Designing a nanobody against a Roseateles plasmid stabilization protein

The surface this nanobody covers on its target, a plasmid stabilization protein from Roseateles, consists of an N-terminal strand and the helices beside it. It offers exposed backbone, several hydrophobic side chains and charges of both signs.

The target sequence is MKVCLHVEAQSDLLSIRKYIAARNQRRASSFVRELLDKIEGLAQMGDSFPVIARYARSGLRRRIHGNYQIIYRVFEEENTVDVLYVLHTSRDNVAFLAAWE

The starting nanobody is QVQLVESGGGVVQPGRSLRLSCAASGFTFSNYYEGWYRQAPGKQRELVASIRSSDGSTNYADSVKGRFTISRDNSKNTMYLQMNSLKPEDTAVYYCAKSVIPLSDTDADYWGQGTQVTVSS

Predicted structure:
């Protein structure tokens, strides 16, 4: 199964790298690598993490790493795991994710 | 685990050609960037050539345009760098790299261990 990182998730990762790098460039690189390892692992573990109840019709799930949540779904017809966003866990996502209801 | 393994380096005379290969395993992203970097002794690592997986678009450093060609074989999960008309200034350790974020001049998400290319008479 392949991991498809949507453009929004790619942009989120870039923003996370820039945010951390302002304080510690080595930690920015290592943390983004940790996130990417967790994201890549979804190719084998896509069903292992909770469905988000509010978005269950769309099949949205999340995997937590540090203060960030990886928002994804398994798209069985394409044999892909679609990673849609990588968001800070304190963020109120209701309006942001409304299209997935 | 992502692993990138370069091969095809060696010692050649000026004007000759080499083809570098980068075999990848454990990399399951369908939408990514990949490329070749090189680092000469005492120099900063530099991006030589890149290719985007989504549309196959390529970019080259000015110093290698017209001489180097990047390509990939999706069935083998292998990226290539064809290096023609080699010059002594192309002498460096060549690294393959992959990234889910656009490649910078000096940085990528995943790196190989490098293969030496030496161009000398």

Residues are numbered sequentially along each chain, without an antibody scheme. All structures and changes in binding here are computed by a model, and none is measured. Each mutant is compared with the parent sequence, meaning the best design so far.

The binder's Val100, in the CDR3 loop, rests against target Leu5 and Leu36, and its backbone hydrogen-bonds to Gln10. What does isoleucine in place of Val100 do? It is predicted to weaken binding. The model cannot place this mutant reliably, so contacts offer no explanation.

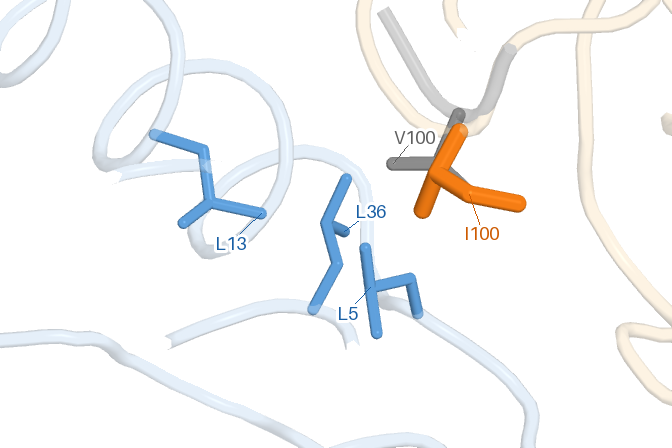
Isoleucine (orange) in place of Val100 (gray), with target Leu5, Leu13 and Leu36 (blue). Throughout, dashed lines are the polar contacts of just the one model drawn; the description keeps to bonds found in a majority of the models.

Does glycine in place of Thr106, a CDR3 residue with no lasting target contact, matter? The mutant ranks higher and becomes the parent sequence. Glycine makes no steady contact either, but binder Asp107 gains a salt bridge to target Arg17, perhaps because the loop bends more freely.

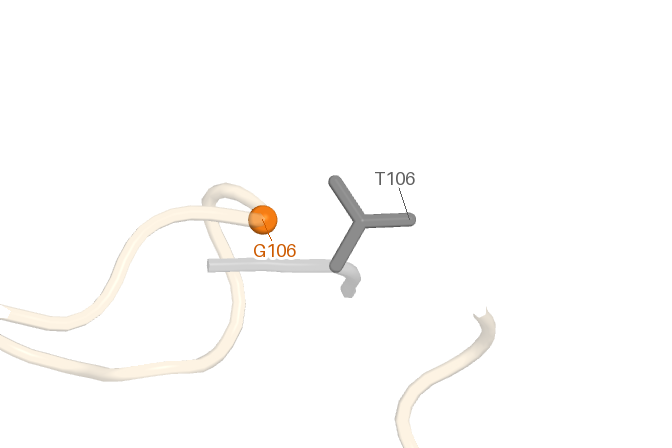
Glycine in place of Thr106, with no target residue near enough to draw.

In CDR1, Thr28 pairs its backbone with that of target Val3, touches Glu40 and forms a backbone hydrogen bond to it. What about histidine in place of Thr28? This is predicted to improve binding and is kept. Histidine preserves those contacts, adds a hydrogen bond to Glu40 and reaches target Ala43, so a longer polar side chain seems to fit. Elsewhere, binder Tyr110 gains a hydrogen bond to target Asp37, while binder Phe29 leaves target Leu5 and Leu36.

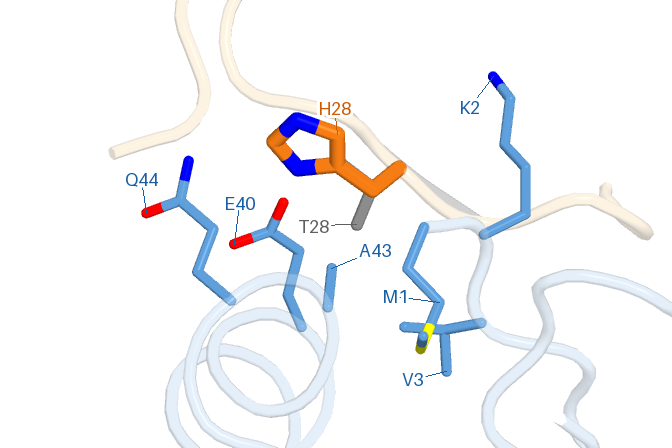
Histidine in place of Thr28, near target Val3, Glu40 and Ala43.

Next door, the binder's Phe27 only grazes target Glu40. How does histidine in place of Phe27 fare? By the model, it is less likely to bind. Histidine merely brushes target Lys2 and Glu40, and binder Asp107 loses its salt bridge. The phenyl ring may help support the binder's own shape.

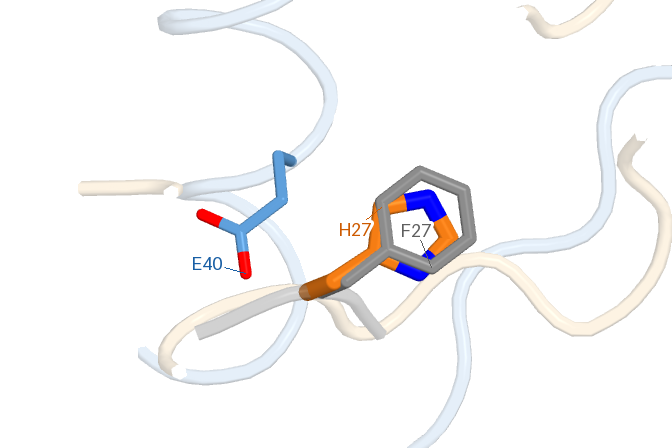
Histidine in place of Phe27, beside target Glu40.

What happens with proline in place of Val100, which still lies against target Leu5 and Leu36 and bonds to Gln10? Predicted binding is about the same, and valine stays. Proline makes the same contacts, suggesting that either compact, nonpolar residue fits.

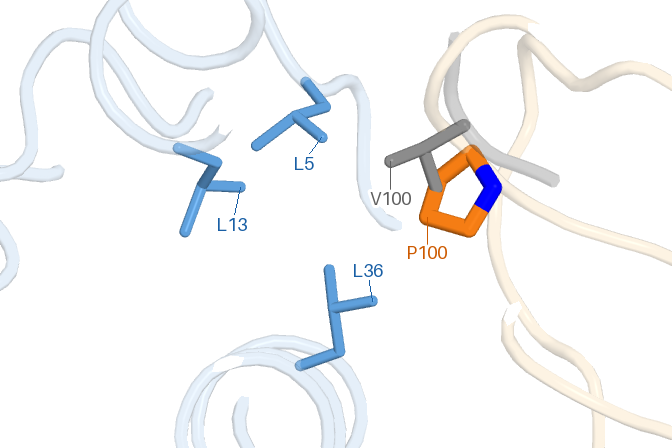
Proline in place of Val100, with target Leu5, Leu13 and Leu36.

The binder's His28 hydrogen-bonds to target Val3 and Glu40 and touches Ala43. What comes of tryptophan in place of His28? The mutant is expected to be a weaker binder. Tryptophan leans on Glu40 and Ala43 but makes none of the hydrogen bonds, and binder Tyr110 loses its bond to target Asp37. The larger ring probably disturbs the backbone pairing.

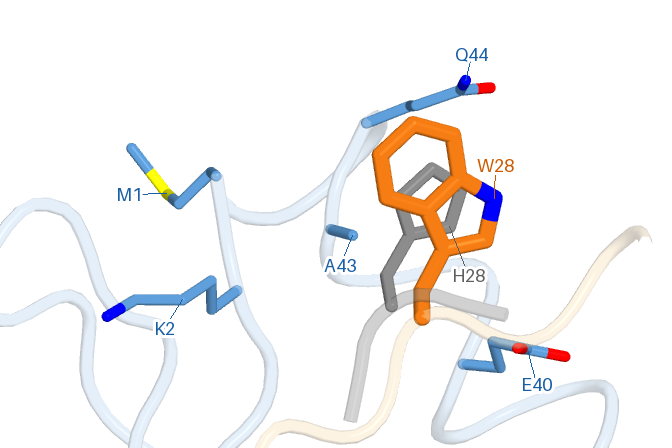
Tryptophan in place of His28, near target Lys2, Glu40 and Ala43.

Phe29 of the binder sits against target Val3, Ile39 and Glu40. How does methionine in place of Phe29 compare? It is predicted to strengthen binding and is carried forward. Methionine touches Val3, Leu5 and Glu40, with a backbone hydrogen bond to the last; its flexible chain may follow this surface better than a rigid ring. Binder Tyr32 gains a hydrogen bond to target Glu40, and binder Tyr110 one to the backbone of target Asp37, although binder His28 and Ser30 each lose one.

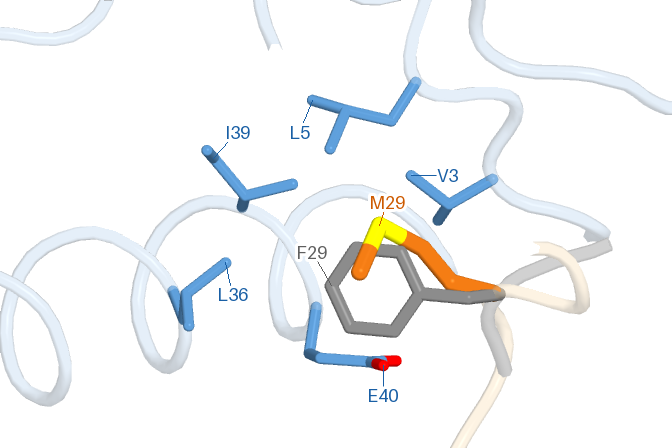
Methionine in place of Phe29, among target Val3, Leu5, Leu36, Ile39 and Glu40.

And aspartate in place of Gly26, a CDR1 residue that hardly reaches target Glu40? This mutant ranks far lower. Aspartate also scarcely touches Glu40, and despite some gains elsewhere, the new bonds from binder Tyr32 and Tyr110 vanish. Repulsion between the two acids or lost backbone freedom could be responsible.

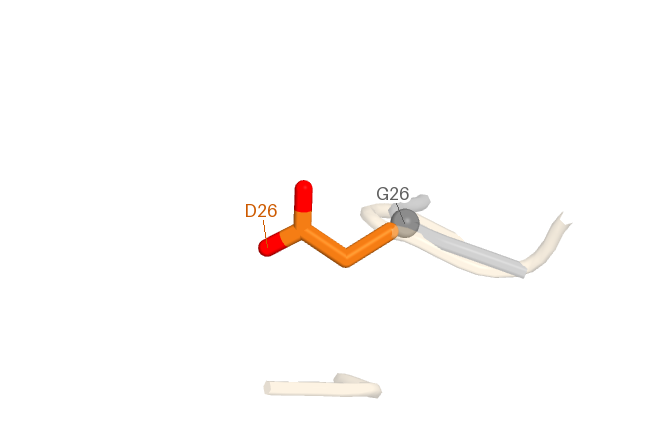
Aspartate in place of Gly26, with no target residue in drawing range.

The binder's Glu34 has no persistent contact with the target. What is the effect of aspartate in place of Glu34? The ranking is essentially unchanged, and the parent sequence stands. The shorter acid also lacks a target partner, which probably explains the indifference.

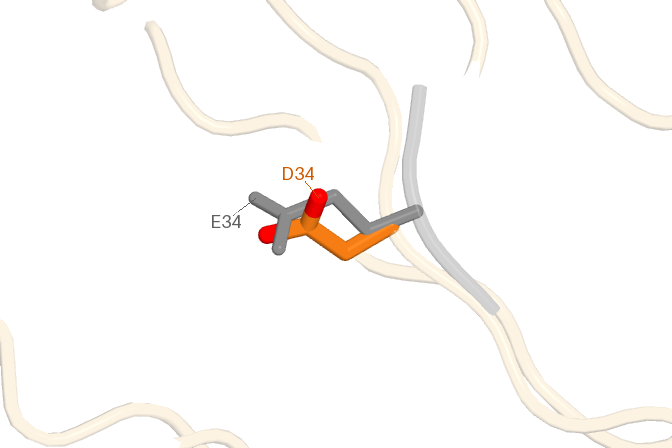
Aspartate in place of Glu34, with no target residue close enough to show.

Binder Gly106 still makes no steady contact. What does threonine in place of Gly106, restoring the original residue, do now? It is predicted to impair binding greatly. Threonine finds no partner, but the interface shifts: binder Met29 leaves target Leu5, and binder Tyr32 and Tyr110 lose hydrogen bonds while His28 and Ser30 gain some. The effect appears indirect, perhaps through loop shape.

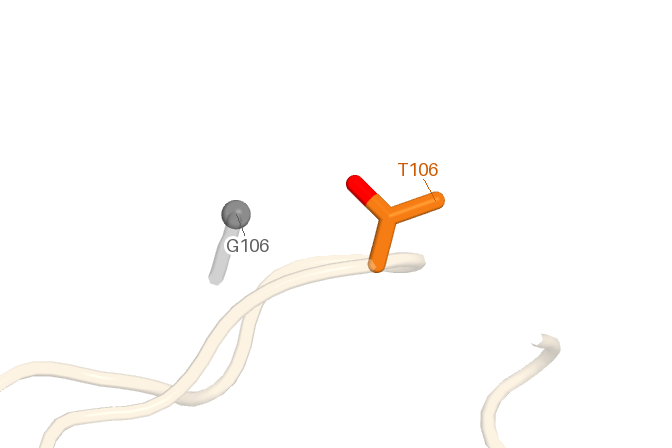
Threonine in place of Gly106, with the old binder laid onto the new pose and no target residue drawn.

In the parent sequence, Ile101 skims target Leu14, while Asp109 forms a salt bridge with target Arg17, makes a backbone hydrogen bond to Arg33 and touches Leu36. What about leucine in place of Ile101 together with glutamate in place of Asp109? The pair is predicted to weaken binding. Leucine meets target Leu14 and Arg17, and glutamate keeps the salt bridge while lying against Val32, Arg33 and Leu36. Binder Met29 and Asn31 lose contacts with target Leu5, a possible cost that cannot be assigned to either mutation alone.

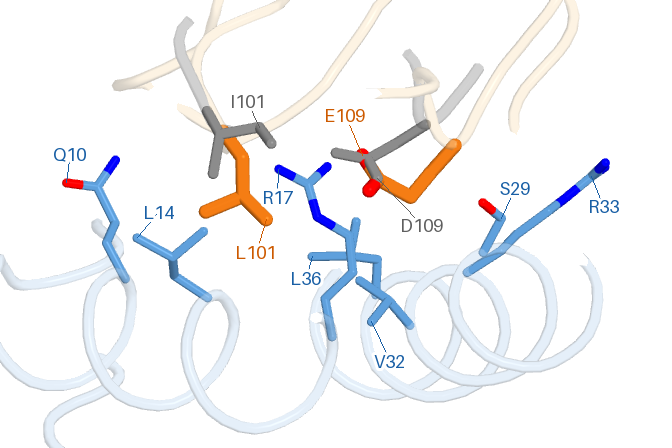
Leucine in place of Ile101 and glutamate in place of Asp109, near target Leu14, Arg17, Val32, Arg33 and Leu36.

How does threonine in place of Gly106, which has no steady partner, combine with glutamate in place of Asp109, which contacts target Arg17, Arg33 and Leu36? This mutant is expected to be a far stronger binder and becomes the parent sequence. Thr106 still makes no steady contact. Glu109 holds the salt bridge, hydrogen-bonds to target Ser29 and lies along Ser29, Val32, Arg33 and Leu36. Because threonine alone ranks far lower, glutamate's extra reach is the likely source of the gain, at least with Thr106 and Ile101 present.

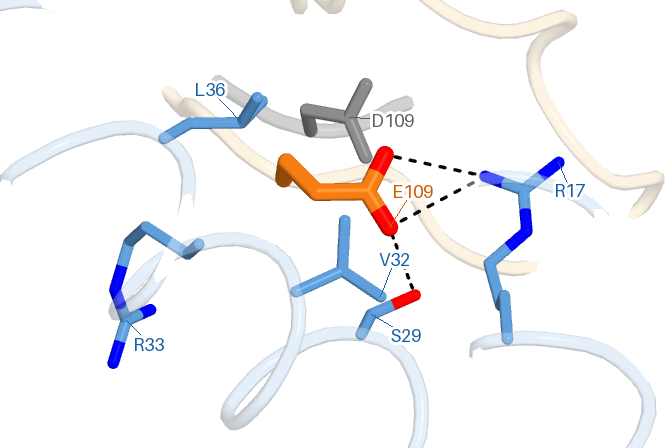
Glutamate in place of Asp109, with target Arg17, Ser29, Val32, Arg33 and Leu36.

Binder His28 now pairs with the backbone of target Val3, bonds to Glu40 and touches Ala43. What follows from threonine in place of His28? The model finds this mutant much less likely to bind. Threonine retains the Glu40 contacts but loses Val3 and Ala43, and binder Met29 slips off target Ile39. Histidine seems to help seat the loop.

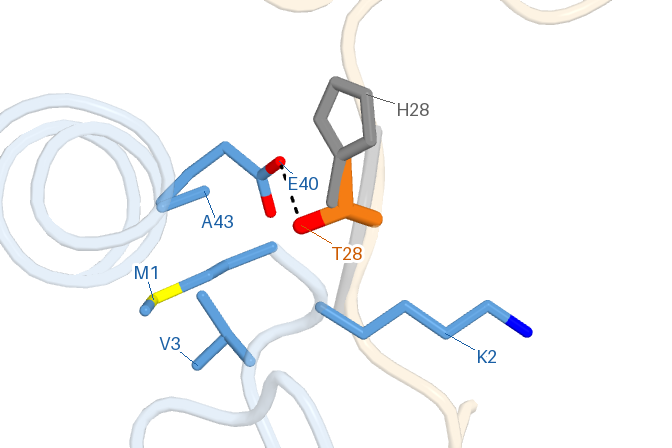
Threonine in place of His28, near target Val3, Glu40 and Ala43.

The binder's Asp107 rests against target Ser29. Where does tyrosine in place of Asp107 rank? Far lower. Tyrosine lies against target Arg17 instead, while binder Met29 loses target Leu5 and Ile39. Its bulk, or the missing negative charge near the arginine, may unsettle the interface.

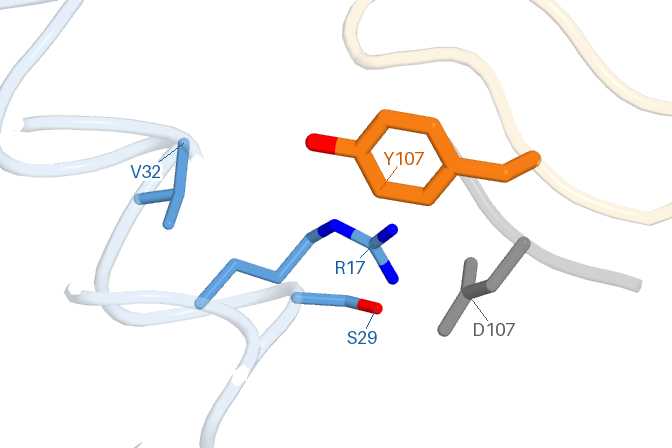
Tyrosine in place of Asp107, with target Arg17, Ser29 and Val32.

What of leucine in place of Ala108, a binder residue in faint contact with target Ser29? The mutation is predicted to weaken binding sharply. Leucine reaches target Arg17 and Val32, but binder Met29, Ile101 and Pro102 lose contacts with target Leu5, Leu13 and Arg17, respectively. The larger side chain may push other residues out of position.

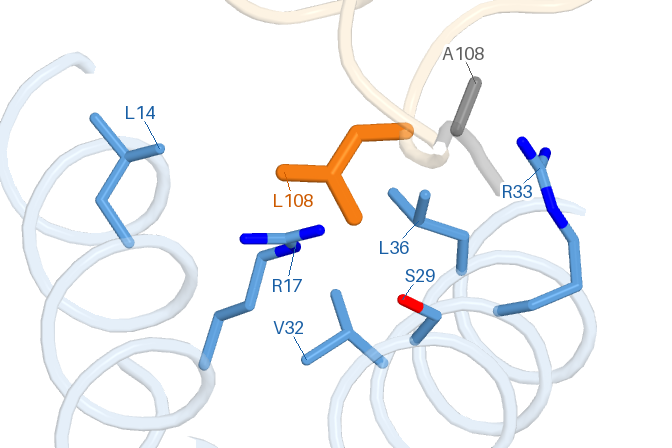
Leucine in place of Ala108, near target Arg17, Ser29 and Val32.

Binder Ile101 now nestles among target Gln10, Leu13, Leu14 and Arg17. What does glycine in place of Ile101 bring? A weaker binder is expected. Glycine only brushes Leu14 and Arg17, and binder Val100 shifts from target Leu5 toward Gln10 and Leu13, apparently without making up for the lost hydrophobic side chain.

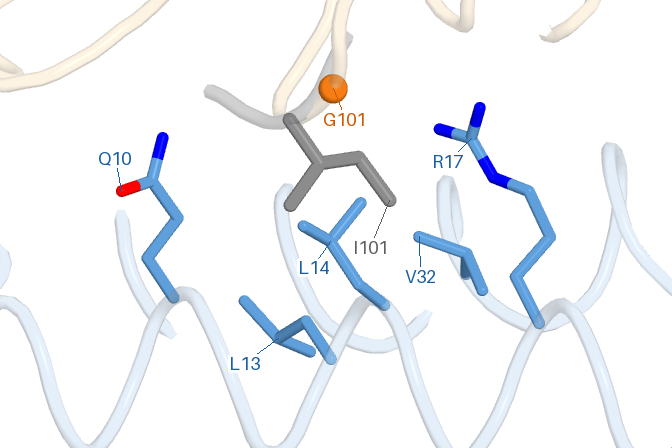
Glycine in place of Ile101, near target Gln10, Leu13, Leu14 and Arg17.

The best design overall carries histidine in place of Thr28, methionine in place of Phe29 and glutamate in place of Asp109, with position 106 back to threonine. It ranks far higher than the start, and its interface is predicted with confidence.

Its sequence is QVQLVESGGGVVQPGRSLRLSCAASGFHMSNYYEGWYRQAPGKQRELVASIRSSDGSTNYADSVKGRFTISRDNSKNTMYLQMNSLKPEDTAVYYCAKSVIPLSDTDAEYWGQGTQVTVSS

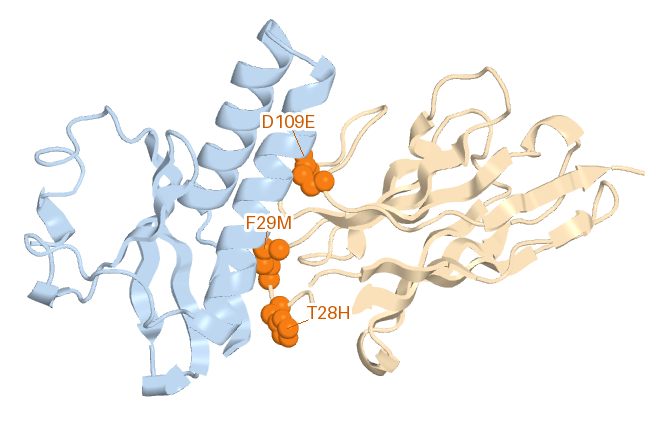
The final complex, with the target pale blue, the binder pale orange and side chains that differ from the start as orange spheres.

The predictions favor a binder that holds this target with both CDR1 and CDR3. In CDR1, His28 and Ser30 pair with the backbone of target Val3, the histidine also bonds to target Glu40, and a flexible, hydrophobic Met29 covers target Val3, Leu5, Leu36 and Ile39. In CDR3, they favor compact valine or proline at 100, isoleucine at 101 against target Leu13 and Leu14, and glutamate at 109, long enough to span target Arg17 and Ser29. Binder Tyr110, never varied here, adds packing and hydrogen bonds to target Asp37.

The predictions disfavor extra bulk at binder positions 28, 100, 107 and 108, as well as threonine at 28, aspartate at 26, histidine at 27 and glycine at 101. Position 106 matters without steadily touching the target, so it is best judged together with the rest of its loop.